# Nanobody replacements against 50S ribosomal protein L7ae

Target, 50S ribosomal protein L7ae from Bacillaceae: MTQKQLNLLGLMQRAGRLTTGEELVVKSVQSGKAAAVVLAEDAGDAVKKKVTDKCRYYNVPVVQAGSREDLGAAVGKEMRVTLAILDEGFAKAFLKLSEGQESS

Starting nanobody, numbered sequentially along the chain: QVQLQESGGGLVQAGSSLRLACAATGSTSNIYSMGWYRQAPGKQRGMVAIIKPFGITKYADSVKGRFTISRDNAKNTVYLQMNSLKPEDTATYYCHADVREYGIITSRSSDYWGQGTQVTVSS

Computed backbone of the complex, before any changes:
């Protein structure tokens, strides 16, 4: 994860525009509050499948970026597997920063 | 796999309008972006317009202000509204889809192309 991506996540957190926790992220996708979802690169296969299936069903973009430690740090925690971005402007900006990255 | 079917091409006079459509079928939930490219005889295939999530669009300079790309997610169809057509717009227009593994934007991409539709603009 780039420093620009980390800085932008920090802005989102200070603005109260992030949610975390697998259940809360899925609920935010289902309710239409999530504009995009960030998934850790080291997320387990089960969480990856569950989150991506929900996001595809509800037409919510998924970006896989950073470690669980990177995502945890962004929200003031040690480790987080996934985050939801709750603001379309922030989601657009994060998507633009994430284009051209490879996660495979 | 994704299949792309173009329609709406034809022969028109300069200054006229055309609307191209591209219907996507198959594994359409993994499509990251769709767009239009064109190729005139003896030229390389070039980008015309691309549409990405959040309504983000990109246009070739030669078509800005004249062409508009749009997407109907319910029909998995993208449209290219081509206004004020010029003879230099004459080309085969190809629909393109950028498909991402598992639907993850940062994953490996695969390119899918339609068969092409001819647009001919006479002066």

All structures here were modeled rather than measured, so every effect on binding is a prediction.

## I105->V

Binder I105, in CDR3, made a backbone-to-backbone hydrogen bond with target V62 and rested against P61, V62, V63 and L95. I105->V gave a better predicted binder, which became the parent, the design on which later replacements were made. Valine kept the hydrogen bond and all the packing except that on P61. The shorter, still beta-branched side chain may have fitted more easily beside the target strand.

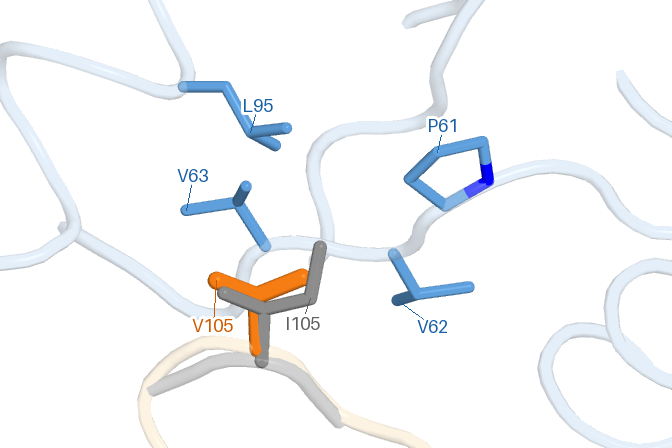
I105->V beside target P61, V62, V63 and L95, with the old side chain gray, the new one orange and target residues blue. Here and below, any dashes link polar atoms that lie close in one sampled model; some don't hold up in repeat predictions, and the text doesn't count them.

## S107->N

Binder S107, in CDR3, had no lasting contact with the target. The predicted affinity conferred by S107->N trailed the parent's by far. The mutant could not be placed reliably on the target, and the contacts did not explain why.

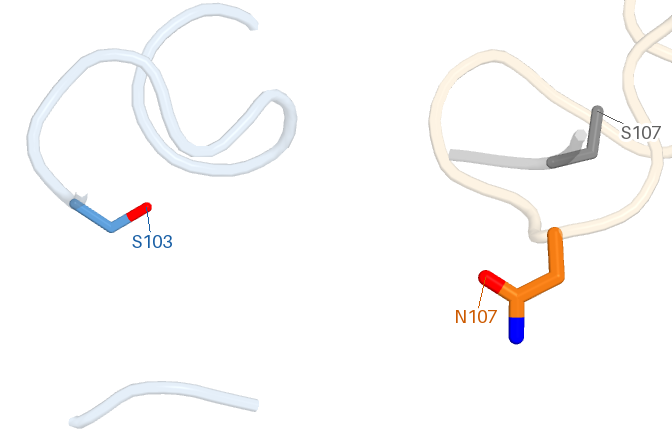
S107->N near target S103.

## V105->Y

Binder V105 paired with the backbone of target V62 and lay against V62, V63 and L95. With V105->Y in place, predicted binding fell sharply, and no dependable binding mode emerged. An aromatic ring was probably too large for this site.

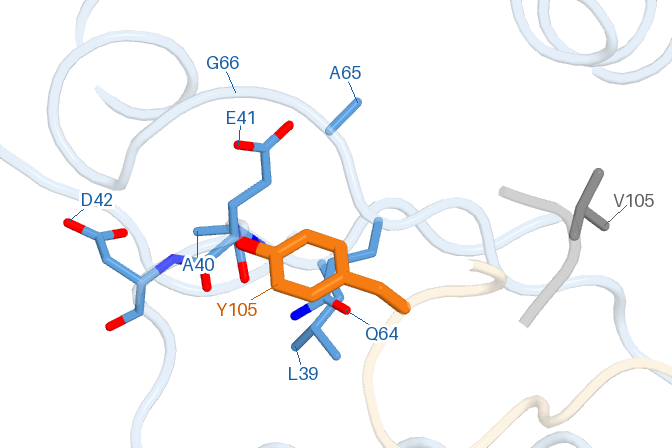
V105->Y laid onto the parent's pose, with target L39 through D42 and Q64 through G66.

## N30->T

Binder N30, in CDR1, hydrogen-bonded to R56 on a target helix. Computationally, the mutant carrying N30->T bound more favorably than the parent, and replaced it. Threonine only grazed R56, and the backbone hydrogen bond between binder Y102 and R56 also disappeared, so the contacts did not account for the gain.

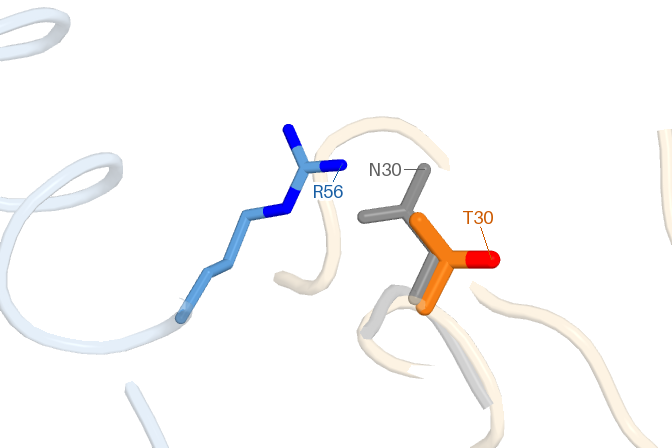
N30->T near target R56.

## Y32->M

Binder Y32, in CDR1, leaned on target E99 and hydrogen-bonded to it. Y32->M was predicted to disfavor complex formation strongly. The mutant's position on the target was uncertain. Methionine has neither the ring nor the hydroxyl, which probably left the glutamate without a suitable partner.

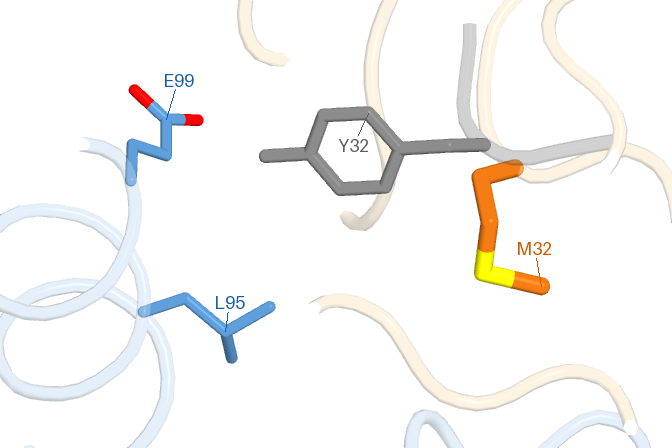
Y32->M near target L95 and E99.

## G103->T

Binder G103, in CDR3, made only glancing contact with target V62. Following G103->T, the mutant was expected to bind much less tightly, and it found no convincing placement. The loop may have needed glycine's small size or its unusual backbone freedom to approach the strand.

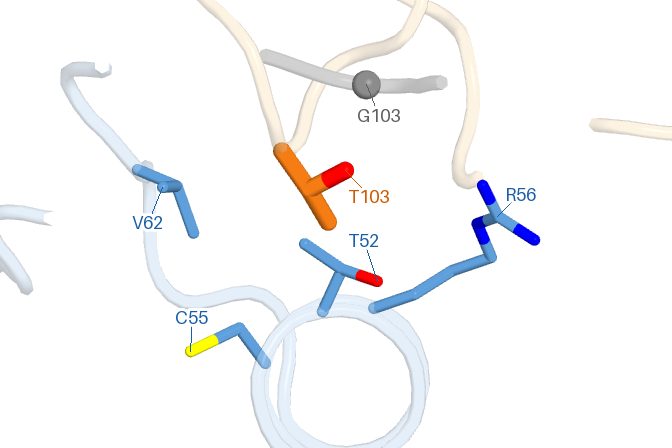
G103->T among target T52, C55, R56 and V62.

## T106->E

Binder T106, in CDR3, hydrogen-bonded to the backbone of target Q64 and sat against S98. T106->E gave a far worse predicted binder, with no reliable model of the complex. Glutamate is longer and lacks a hydroxyl, so it probably could not reproduce this close polar fit.

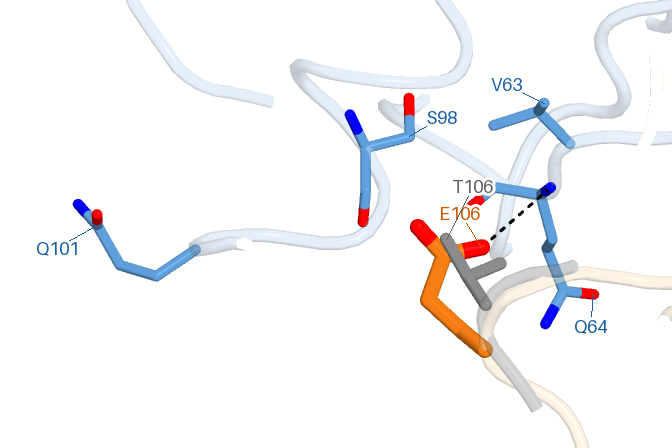
T106->E among target V63, Q64, S98 and Q101.

## V105->I

In the parent, which now included T30, binder V105 touched target V62 and V63 and bonded to the V62 backbone. The predicted affinity conferred by V105->I, a return to the starting residue, trailed the parent's. Isoleucine kept the backbone bond but leaned on P61 and L95 instead. As in the first mutant, valine appeared to suit the strand better.

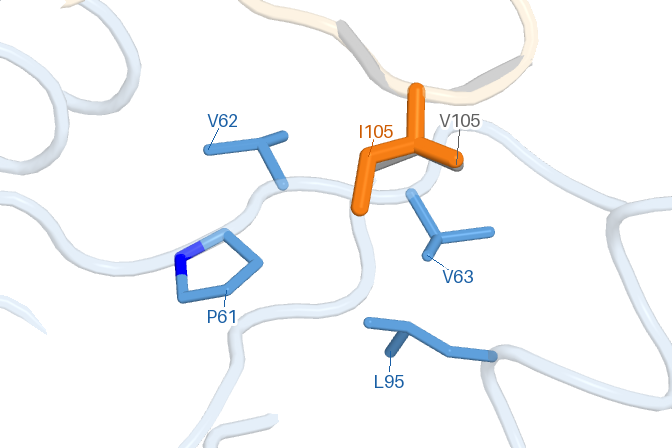
V105->I beside target P61, V62, V63 and L95.

## P53->A

Binder P53, in CDR2, rested on L95 of a target helix. With P53->A in place, predicted binding dropped steeply, and the binding mode became uncertain. Proline's ring probably supplied both a compact nonpolar contact and a restraint on the loop's shape.

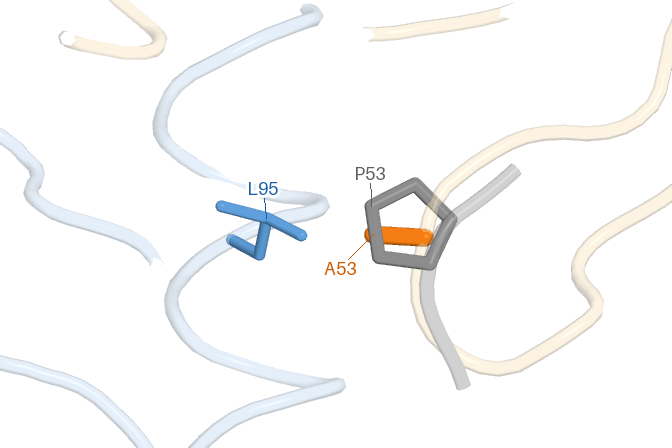
P53->A near target L95.

## G103->R

Binder G103 still only brushed target V62. Computationally, the mutant carrying G103->R bound far less favorably than the parent and had no trustworthy placement. A long, charged side chain thus fared like threonine, suggesting a need for glycine itself.

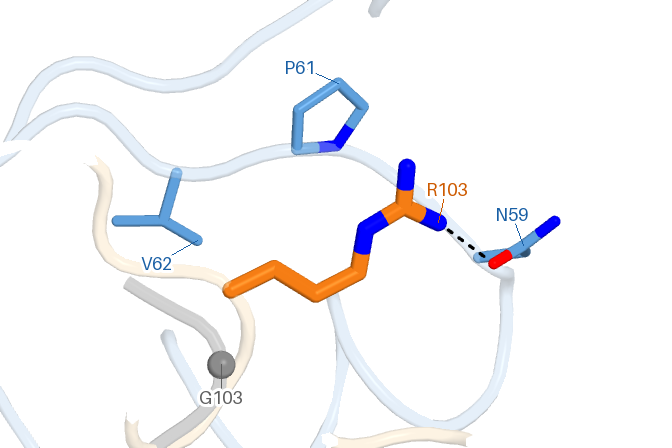
G103->R near target N59, P61 and V62.

## S29->D

Binder S29, in CDR1, lay against target R56 and hydrogen-bonded to it. S29->D was predicted to favor complex formation, and this mutant became the parent. Aspartate kept the packing and formed a salt bridge with R56, so charge pairing was the likely reason. Elsewhere, binder V105 reached target E99, and binder T106 made a backbone-to-backbone hydrogen bond with target S103.

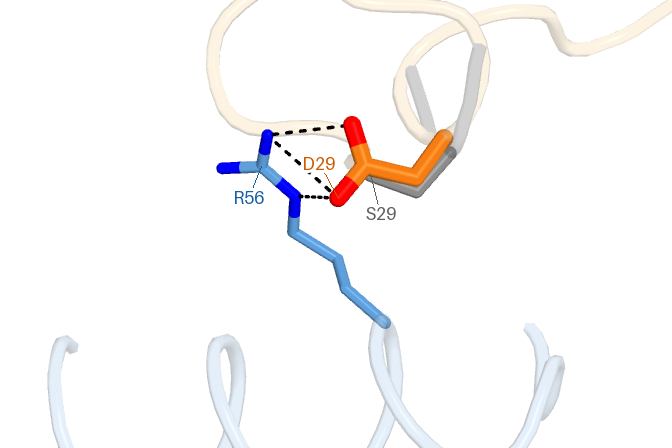
S29->D beside target R56.

## Y102->D and S109->R

In the binder's CDR3, Y102 lightly touched target T52 and R56, while S109 had no persistent target contact. Following Y102->D and S109->R together, the mutant was expected to bind more tightly, and both were carried forward. D102 skimmed K48, T52 and R56, R109 made no stable contact, and binder V105 regained its packing on target L95. An acid near K48 and R56 may have helped electrostatically, but neither replacement was tried alone, so neither could be credited.

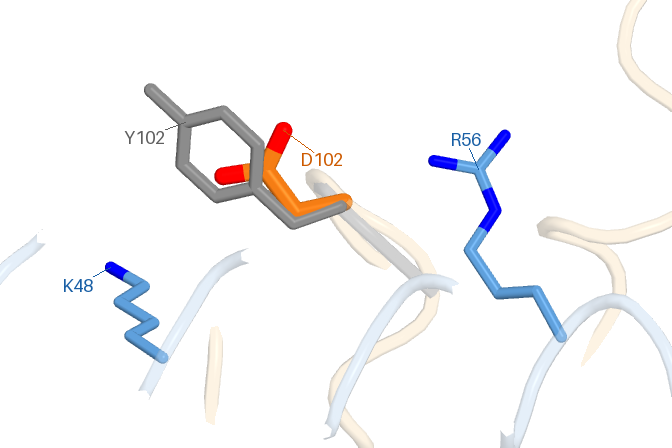
Y102->D near target K48 and R56.

## T106->L

Binder T106 retained its hydrogen bond to the backbone of target Q64 and its contact with S98. T106->L gave a much worse predicted binder, which could not be positioned with confidence. Leucine, like glutamate, is larger and has no hydroxyl, pointing to a need for a small hydrogen-bonding side chain.

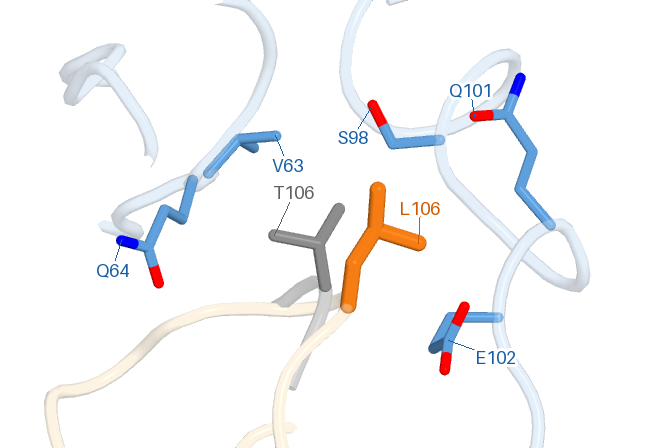
T106->L among target V63, Q64, S98, Q101 and E102.

## R100->K

Binder R100, in CDR3, hydrogen-bonded to the backbone of target E99. The predicted affinity conferred by R100->K fell far short of the parent's. Lysine held no lasting contact, and binder V105 lost touch with E99. Since the charge was unchanged, arginine's reach and hydrogen-bonding geometry were probably what mattered.

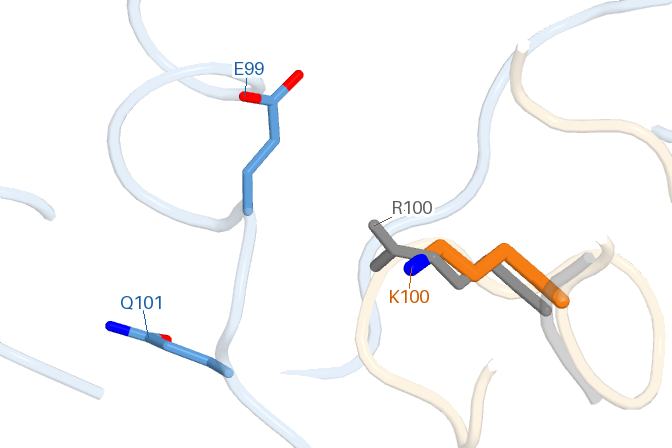
R100->K near target E99 and Q101.

## Y32->V

Binder Y32 still packed against target E99 and hydrogen-bonded to it. With Y32->V in place, predicted binding declined sharply. Valine made no steady contact, binder R100 lost its bond to the E99 backbone, and binder V105 parted from L95 and E99. The tyrosine seemed to support neighboring contacts as well as its own.

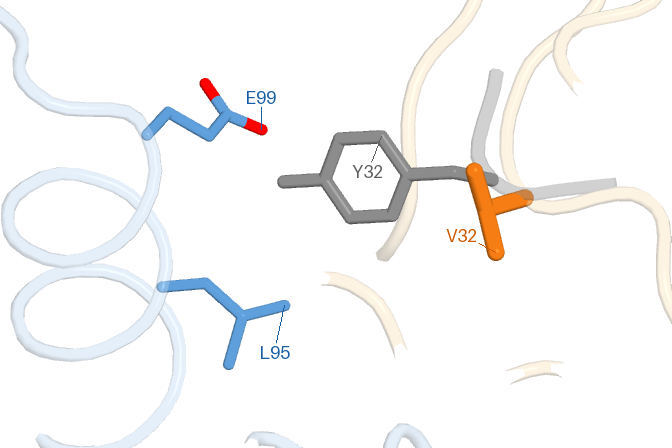
Y32->V near target L95 and E99.

## P53->I

Binder P53 lay against target L95. Computationally, the mutant carrying P53->I compared very unfavorably with the parent in binding. Isoleucine touched both P61 and L95, but binder R100 and V105 lost target E99, and binder T106 lost S98. With both alanine and isoleucine faring poorly, proline's particular shape probably mattered more than nonpolar bulk.

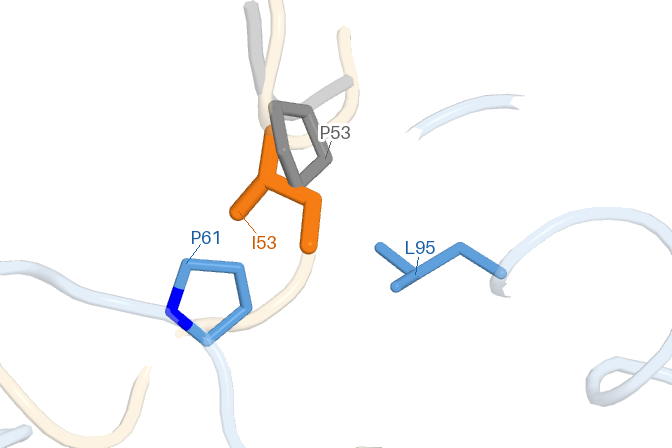
P53->I beside target P61 and L95.

## Y32->L

Binder Y32 met target E99 through packing and a hydrogen bond. Y32->L was predicted to weigh heavily against complex formation. Leucine did not engage the target steadily, and again binder R100 and V105 lost E99 while binder T106 lost S98. Methionine, valine and leucine all lack tyrosine's ring and hydroxyl, so these mutants could not show which feature mattered more.

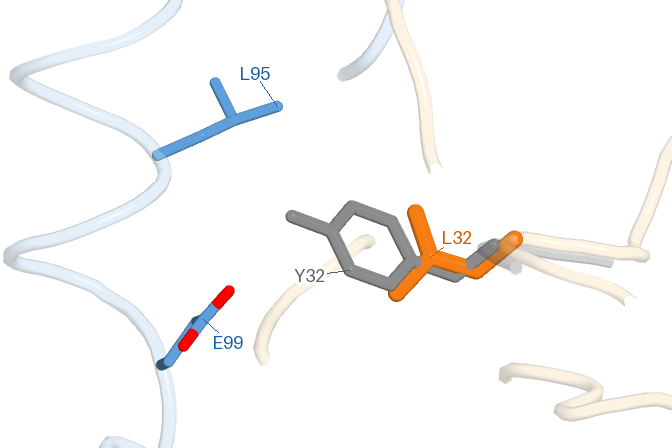
Y32->L near target L95 and E99.

## The resulting design

The best design carried S29->D, N30->T, Y102->D, I105->V and S109->R. It was predicted to bind far better than the starting nanobody, with a confidently modeled interface.

Its sequence: QVQLQESGGGLVQAGSSLRLACAATGSTDTIYSMGWYRQAPGKQRGMVAIIKPFGITKYADSVKGRFTISRDNAKNTVYLQMNSLKPEDTATYYCHADVREDGIVTSRRSDYWGQGTQVTVSS

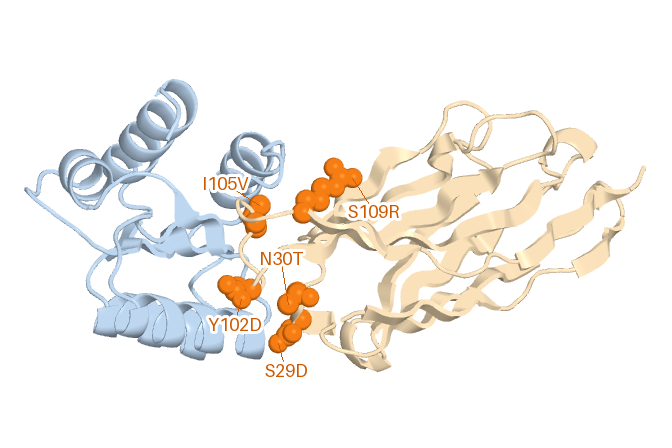
The whole final complex, with the target pale blue, the binder pale orange and side chains that differ from the start as orange spheres.

## What the target wants from a binder

The predictions favored a CDR3 fitted closely to the target strand from V62 to Q64: glycine at binder position 103, valine at 105 pairing with the V62 backbone, and threonine at 106 bonding to the Q64 backbone. Binder I104 packed against target T52 and Q64, though it was never varied.

On the target helix bearing L95 and E99, they favored binder P53 against L95, with Y32 and R100 hydrogen-bonding to E99. Binder K52 added a salt bridge to E99, F54 covered A35, E88, A91, K92 and L95, and I56 lay on K92, but these positions were also untested.

Near target R56, the predictions favored aspartate at binder position 29 and threonine at 30, with D102 and R109 supported only as a pair. They argued against larger side chains at 103, 105 and 106, aliphatic residues at 32, alanine or isoleucine at 53, and even the modest changes to lysine at 100 and asparagine at 107.